# Designing a minibinder against a viral head-tail joining protein

Target, a viral head-tail joining protein (possibly a single domain of it): MSIFTDAQRKTTEKIQQYGGALRVVRTSPVDEVTGTGGVDTIVGSGKAIQTEYSTRAIDGDKIKVGDKRLLVEASVVLQEDDKVQFAGKIWTVKRIEELNLDGNTRIFAKVQVRA

Starting binder, 75 residues: MEERREEKKEILRALLRILDRWEEEFLEFLEEDIEEMEDQPDEKRERNRLIYEALKDEIKEIFRGAREKLREALE

Computed backbone of the complex, before any changes:
Amino acid sequence: MSIFTDAQRKTTEKIQQYGGALRVVRTSPVDEVTGTGGVDTIVGSGKAIQTEYSTRAIDGDKIKVGDKRLLVEASVVLQEDDKVQFAGKIWTVKRIEELNLDGNTRIFAKVQVRA
Amino acid sequence: MEERREEKKEILRALLRILDRWEEEFLEFLEEDIEEMEDQPDEKRERNRLIYEALKDEIKEIFRGAREKLREALE
């Protein structure tokens, strides 16, 4: 097909080979009148590789101590402030950097998460 | 002298430059993180470096193959 879909496939294979399970969790809105809602559901899943930020990158403002970088396969769609289950913890997505060279093909993403 | 042959060569060169640009951007995306690994604990640093190098190798191979096919198509 295209070099970008090949790149997406190969990076996905490597992330699946080395990564751990990642699940996207969303909380339904709470209906203040009825008190219903506020229920967590799994709305997506895939694999991610956890890496660390350098001490020079941790500035206490944008990147805080304990933040992790996840390399997330393209099949997982994330938004800022999503919750994800990964490595036995629940994390909040703080920033997403997608690799998309042609403007049409998300190859994979670097995702900053915070517990 | 056939102008179409020269036009094809110019197109080839432009396409090859675009492929170089894309590969460089891809590799730089990965290399940024490798540079940050200097102060990670040795075990994590080595594991993550191996993973990133494997990713870089796959990408280099994809772009090498793309260039090869492009040159073959232009004869």

The site has a hydrophobic part, including target I3, F4, A7, L99, L101, I107 and F108, and a polar stretch from T51 to R56. The target also presents positive charges at K10, K14, R69 and K110. The binder meets this surface with two helices and the loop between them. All structures and binding outcomes here are computed predictions, and none comes from an assay.

Every edit is to the binder. Each trial builds on, and is compared with, the current lead, which at first is the starting design.

## Trial 1: Q40->R and I51->H

With Q40->R in the loop and I51->H in helix 2, the design is far less likely to bind, by the model. In the current lead, Q40 hydrogen-bonds to the backbone of target E52, and I51 rests against target Y18 and I49. The variant cannot be placed reliably, so its contacts are unknown. Histidine may be too polar for that surface, but either edit could be responsible. Both are dropped.

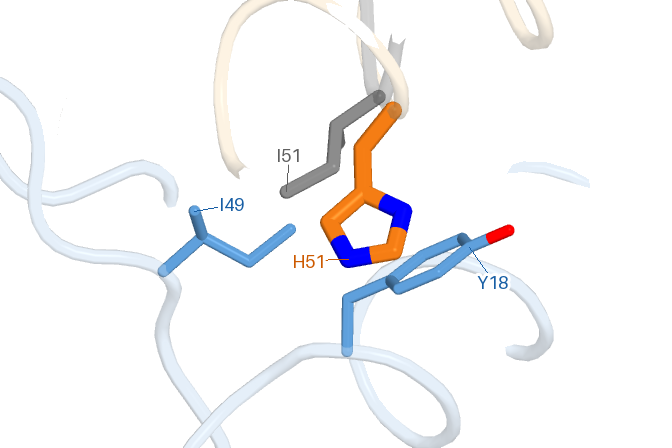
Binder I51->H, overlaid on the earlier design's pose, with the old side chain gray, the new one orange, and target Y18 and I49 blue. In every panel, a dashed line is a polar contact in that particular model; some don't hold up in repeat predictions, and the text doesn't count them.

## Trial 2: E25->Q and R45->N

E25->Q in helix 1 and R45->N in helix 2 raise predicted affinity, and this design becomes the current lead. Q25 lies against target L101 as the glutamate did, and a neutral amide may be easier to accommodate beside a leucine. N45 grazes target E52, where R45 had no stable contact.

Nearby, binder E36 gains a hydrogen bond to the backbone of target S54, M37 meets target T51, and Q40 meets target S54. Binder D39 lets go of target S54 and T55. The gain could come from either edit, perhaps through this rearrangement.

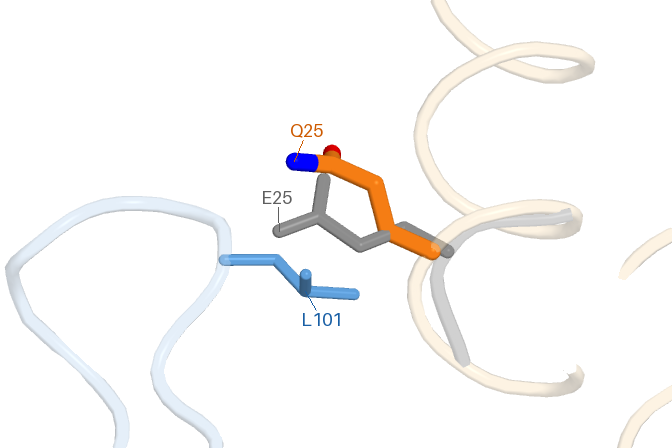
Binder E25->Q beside target L101.

## Trial 3: F29->H and E58->D

Making F29->H in helix 1 and E58->D in helix 2 leaves predicted affinity about level. H29 keeps its contacts with target L99 and K110, loses F108, and hydrogen-bonds to E97. D58 touches target K10 and forms a salt bridge with K14, both of which E58 only brushed. New polar contacts may offset the lost hydrophobic one. The current lead stays.

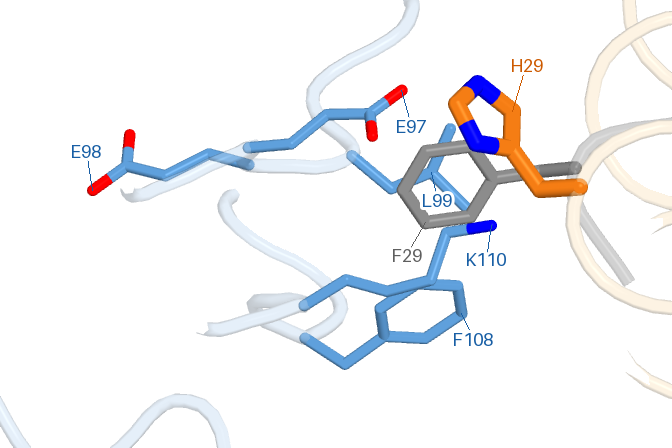
Binder F29->H among target E97, L99, F108 and K110.

## Trial 4: Q25->M and L30->S

The helix 1 pair Q25->M and L30->S is expected to give a much weaker binder. M25 still sits against target L101, but S30 loses the leucine's contact with target F108. Binder F26 also comes away from target A7, L101 and I107, while F29 and E36 pick up contacts. A small polar serine may leave the hydrophobic cluster poorly supported, though its effect is not isolated. Neither edit is kept.

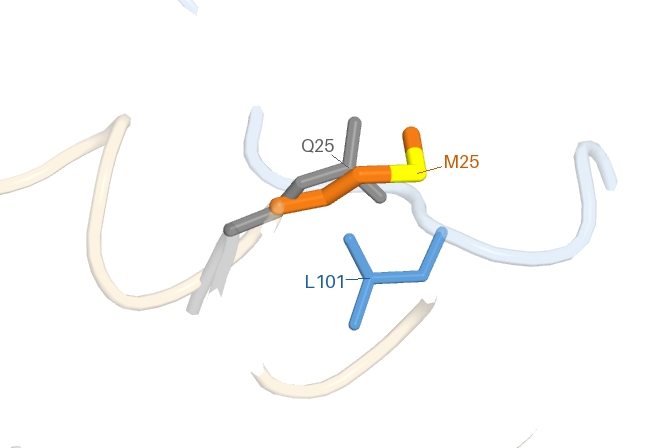
Binder Q25->M next to target L101.

## Trial 5: F26->Y and D33->A

After F26->Y and D33->A, both in helix 1, predicted affinity falls steeply. In the current lead, F26 nestles among target A7, L99, L101, I107 and F108, and D33 forms salt bridges with target R69 and K110. Tyrosine adds a hydroxyl to the ring, while alanine removes the charge those bridges need. The missing charge is a plausible cause, but the variant has no dependable binding geometry to inspect. It is discarded.

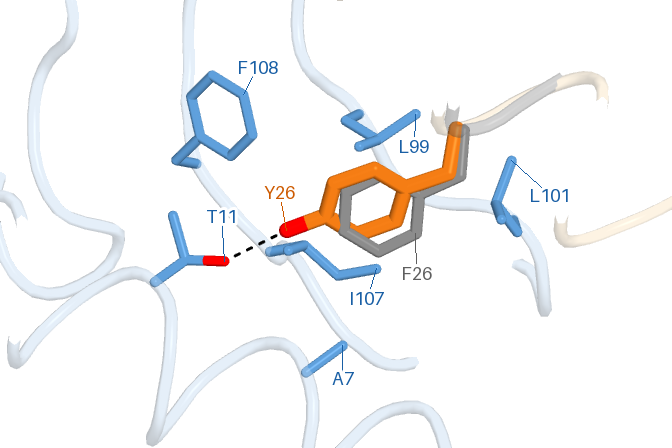
Binder F26->Y with target A7, T11, L99, L101, I107 and F108.

## Trial 6: F29->M and A54->E

With F29->M in helix 1 and A54->E in helix 2, the modelled interaction gets stronger. Flexible, hydrophobic M29 preserves the ring's contacts with target E97, L99, F108 and K110, and its backbone still hydrogen-bonds to K110. A54 hardly reached target K14, whereas E54 lies against it and forms a salt bridge. That charge pair is the visible gain, although methionine may also fit better. Both edits join the current lead.

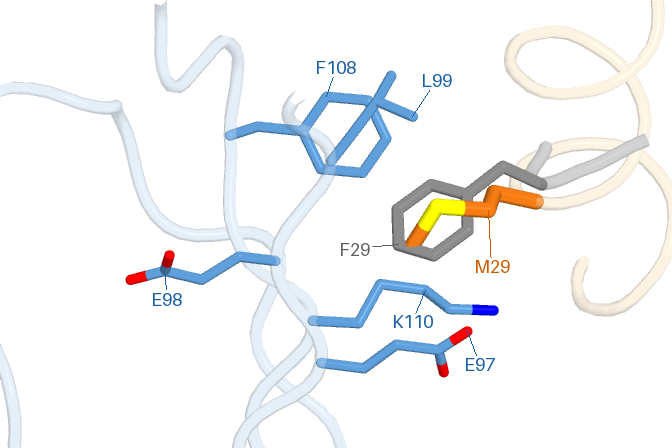
Binder F29->M among target E97, L99, F108 and K110.

## Trial 7: L30->R and K44->V

L30->R in helix 1 plus K44->V in helix 2 is predicted to be very harmful. L30 had been touching target F108, and K44 had a salt bridge with target E52. The model finds no trustworthy placement for the variant. Chemically, arginine brings a bulky charge to a hydrophobic spot and valine cannot pair with glutamate, so both are suspects. The current lead is unchanged.

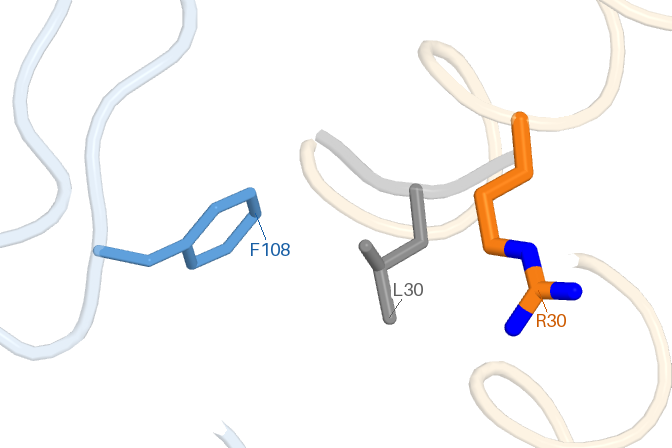
Binder L30->R beside target F108.

## Trial 8: E36->F and I51->A

Combining E36->F in helix 1 with I51->A in helix 2 lowers predicted affinity. F36 lies along target E52, Y53 and S54, but gives up the salt bridge to R69 and the hydrogen bond to the S54 backbone. A51 still touches target Y18 but no longer reaches K14. Contacts shift elsewhere too, with binder D39 losing its salt bridge to target R56. The new packing apparently does not repay these losses, and the pair is dropped.

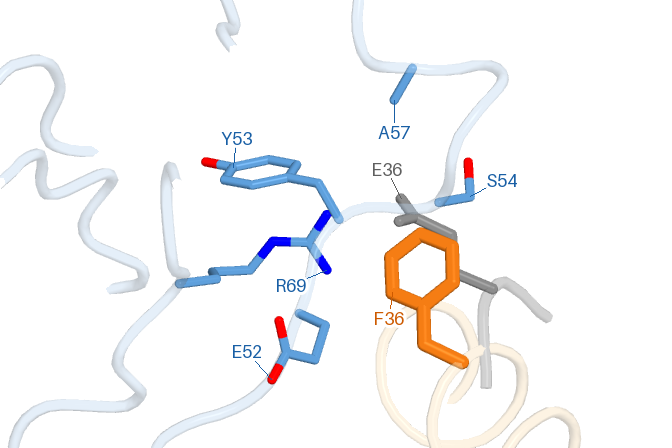
Binder E36->F near target E52, Y53, S54 and R69.

## Trial 9: I51->M and I62->H

Two helix 2 edits, I51->M and I62->H, make the modelled interaction much weaker. M51 keeps target Y18 and trades K14 for I49. H62 retains target I3, D6 and K10 and adds a hydrogen bond to the I3 backbone, but loses A7. Binder W22 also separates from target I3. A polar ring may fit this target helix less well than isoleucine, though M51 could contribute. Neither edit carries forward.

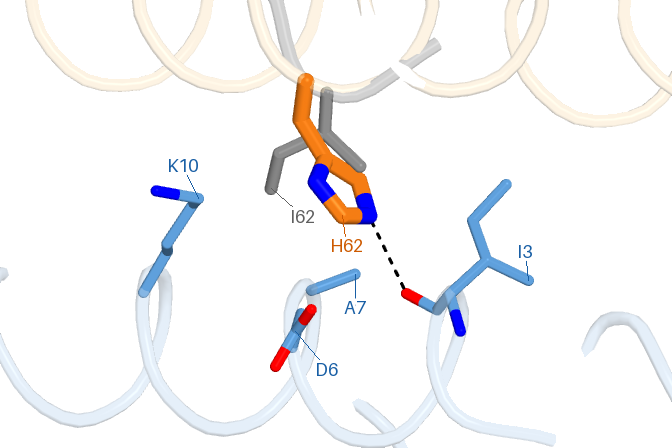
Binder I62->H facing target I3, D6, A7 and K10.

## Trial 10: D39->Q and I62->Q

D39->Q at the end of helix 1 and I62->Q in helix 2 cause a large drop in predicted affinity. Q39 loses the salt bridge to target R56 and only skims the surface. Q62 keeps target K10 but loses I3, D6 and A7, and binder W22 again leaves target I3. Two polar replacements now suggest that position 62 needs a hydrophobic side chain, although each came with another edit. The current lead stands.

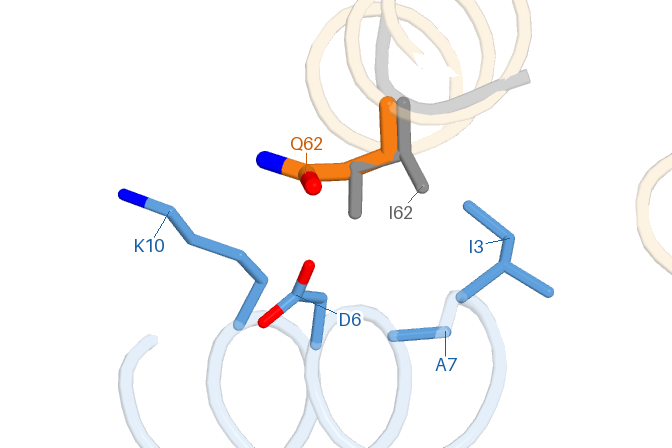
Binder I62->Q facing target I3, D6, A7 and K10.

## Trial 11: Q40->N and F63->Y

The variant with Q40->N in the loop and F63->Y in helix 2 is expected to be a weaker binder. In the current lead, Q40 touches target S54 and hydrogen-bonds to both the backbone and side chain of target T55. Asparagine, one carbon shorter, scarcely reaches T55. Y63 contacts target I3 just as F63 did. The contacts point to lost reach in the loop, without ruling out a cost from the hydroxyl. Both edits are set aside.

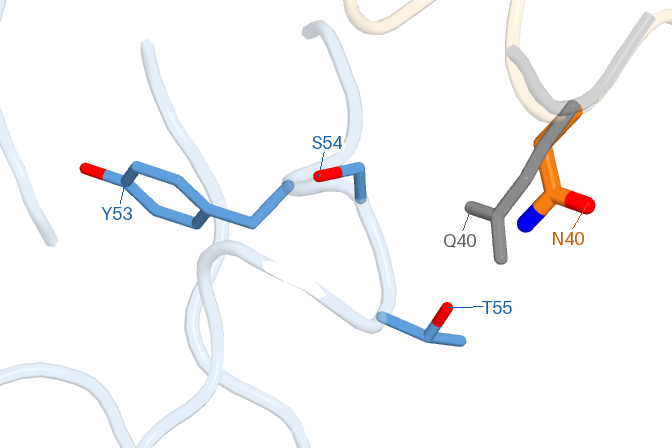
Binder Q40->N near target Y53, S54 and T55.

## Trial 12: M29->Q and E54->I

M29->Q in helix 1 and E54->I in helix 2 make binding much less likely, by the model. Q29 hydrogen-bonds to target K110 but loses the methionine's packing against E97, L99, F108 and K110. I54 still touches target K14 but cannot form a salt bridge. The likely problem is mismatched chemistry at one or both spots: an amide facing hydrophobic residues, and a hydrocarbon facing a charge. The current lead keeps M29 and E54.

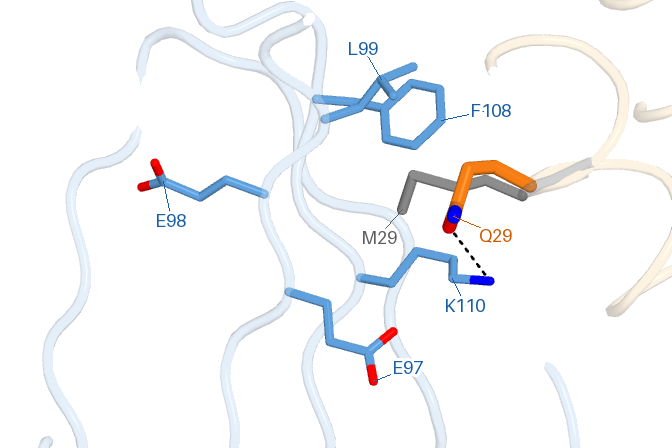
Binder M29->Q among target E97, L99, F108 and K110.

## Trial 13: D33->E and R47->Y

With D33->E in helix 1 and R47->Y in helix 2, predicted affinity falls sharply. E33 keeps the salt bridges to target R69 and K110 and adds a hydrogen bond to target T51. Y47 loses the arginine's hydrogen bond to the backbone of target Y18 and makes only glancing contact. These modest changes do not explain so large a drop. Neither edit is kept.

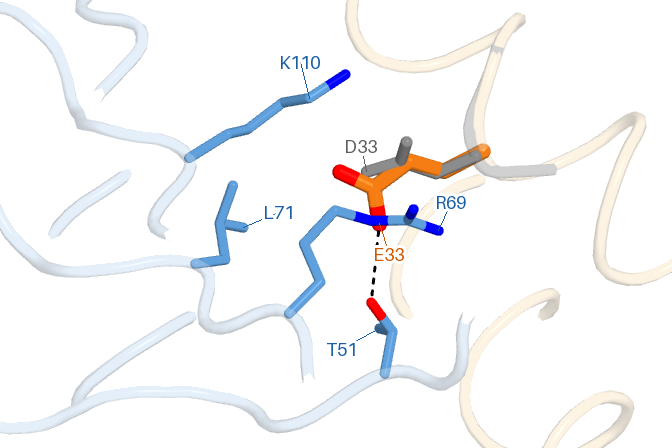
Binder D33->E with target T51, R69, L71 and K110.

## Trial 14: E36->D and F63->I

E36->D in helix 1 together with F63->I in helix 2 is predicted to be harmful. D36 retains the salt bridge to target R69 and hydrogen-bonds to the side chain of target S54 instead of its backbone. I63 nearly loses target I3, which the phenylalanine rested against. Binder Q40 also loses some of its hold on target S54 and T55. Either the missing ring or the loosened loop could matter, and the current lead stays.

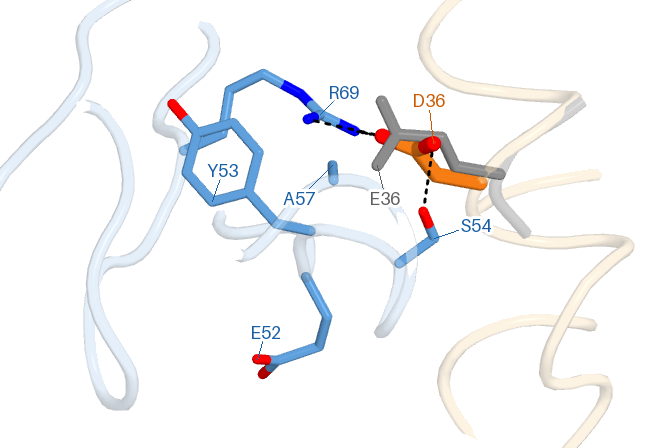
Binder E36->D near target Y53, S54 and R69.

## Trial 15: F26->Y and L70->V

F26->Y in helix 1 with L70->V in helix 2 is expected to give a stronger binder, and it becomes the current lead. Y26 stays against target L99, I107 and F108, gives up A7 and L101, and gains a hydrogen bond to T11. Binder L30 loses its contact with target F108. Position 70 has no lasting target contact before or after.

The hydroxyl finding a partner is an appealing explanation, though V70 could act indirectly. Since tyrosine can be accommodated here, D33->A becomes the likelier cause of the drop in trial 5.

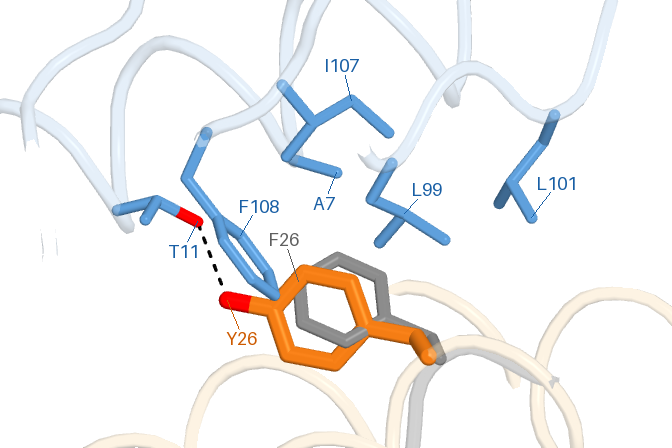
Binder F26->Y with target T11, L99, I107 and F108.

## Trial 16: L55->K and E58->K

L55->K and E58->K, both in helix 2, greatly weaken the modelled interaction. In the current lead, L55 lies against target T11 and K14, and E58 forms a salt bridge with K14. No reliable bound arrangement emerges for the variant. Two new lysines near target K10 and K14 probably bring repulsion, on top of removing a hydrophobic contact and a charge pair. Both are rejected.

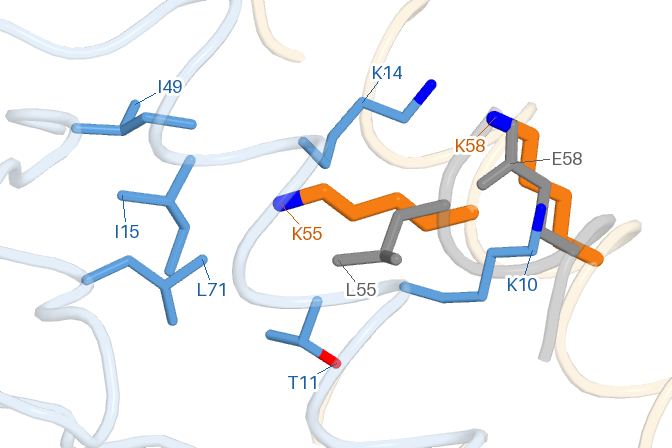
Binder L55->K and E58->K, overlaid on the earlier design's pose, near target K10, T11 and K14.

## Trial 17: E36->D and D42->S

E36->D in helix 1 with D42->S in the loop is predicted to be harmless, with no clear gain. D36 keeps the salt bridge to target R69 and again moves its hydrogen bond from the backbone of target S54 to the side chain. Neither residue at position 42 engages the target consistently. Either acid therefore seems acceptable at 36, which shifts suspicion in trial 14 toward F63->I. The current lead is retained.

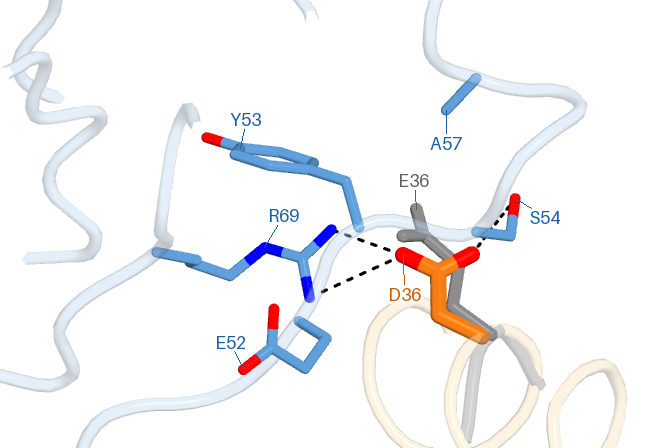
Binder E36->D beside target Y53, S54 and R69.

## The final design

The best design is the one from trial 15: MEERREEKKEILRALLRILDRWEEQYLEMLEEDIEEMEDQPDEKNERNRLIYEELKDEIKEIFRGAREKVREALE

It carries E25->Q, F26->Y, F29->M, R45->N, A54->E and L70->V. It is expected to be a much stronger binder than the starting design, and its interface is modelled with confidence.

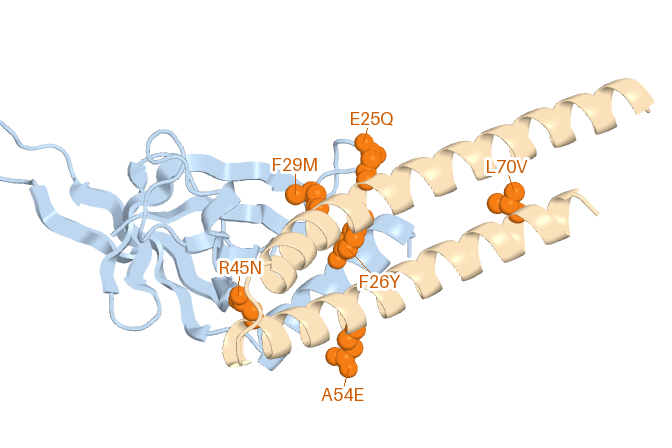
The final complex, with the target pale blue, the binder pale orange, and side chains that differ from the start as orange spheres.

## What this target wants from a binder

Because the edits came in pairs, preferences at single positions are inferences.

On the hydrophobic face, the predictions favor large side chains: binder W22 against target I3, F4 and L101, and Y26 and M29 against target L99 and F108, with the tyrosine hydroxyl reaching target T11. Phenylalanine or histidine also appears workable at 29. Helix 2 does best with hydrophobic I51, L55, I59, I62 and F63 along the target surface from I3 to Y18.

Around that face, they favor complementary charges: binder D33 for target R69 and K110, either acid at 36 for target R69, D39 for target R56, K44 for target E52, and E54 and E58 for target K14. In the loop, Q40 has the length to hydrogen-bond to target T55.

The predictions argue against polar or charged replacements for binder L30 and I62, glutamine at 29, lysines facing target K14, shortening Q40, replacing F63, and removing the acids that form salt bridges. Even a conservative edit deserves caution, since the variant with D33->E and R47->Y keeps its salt bridges yet is predicted to bind far more weakly.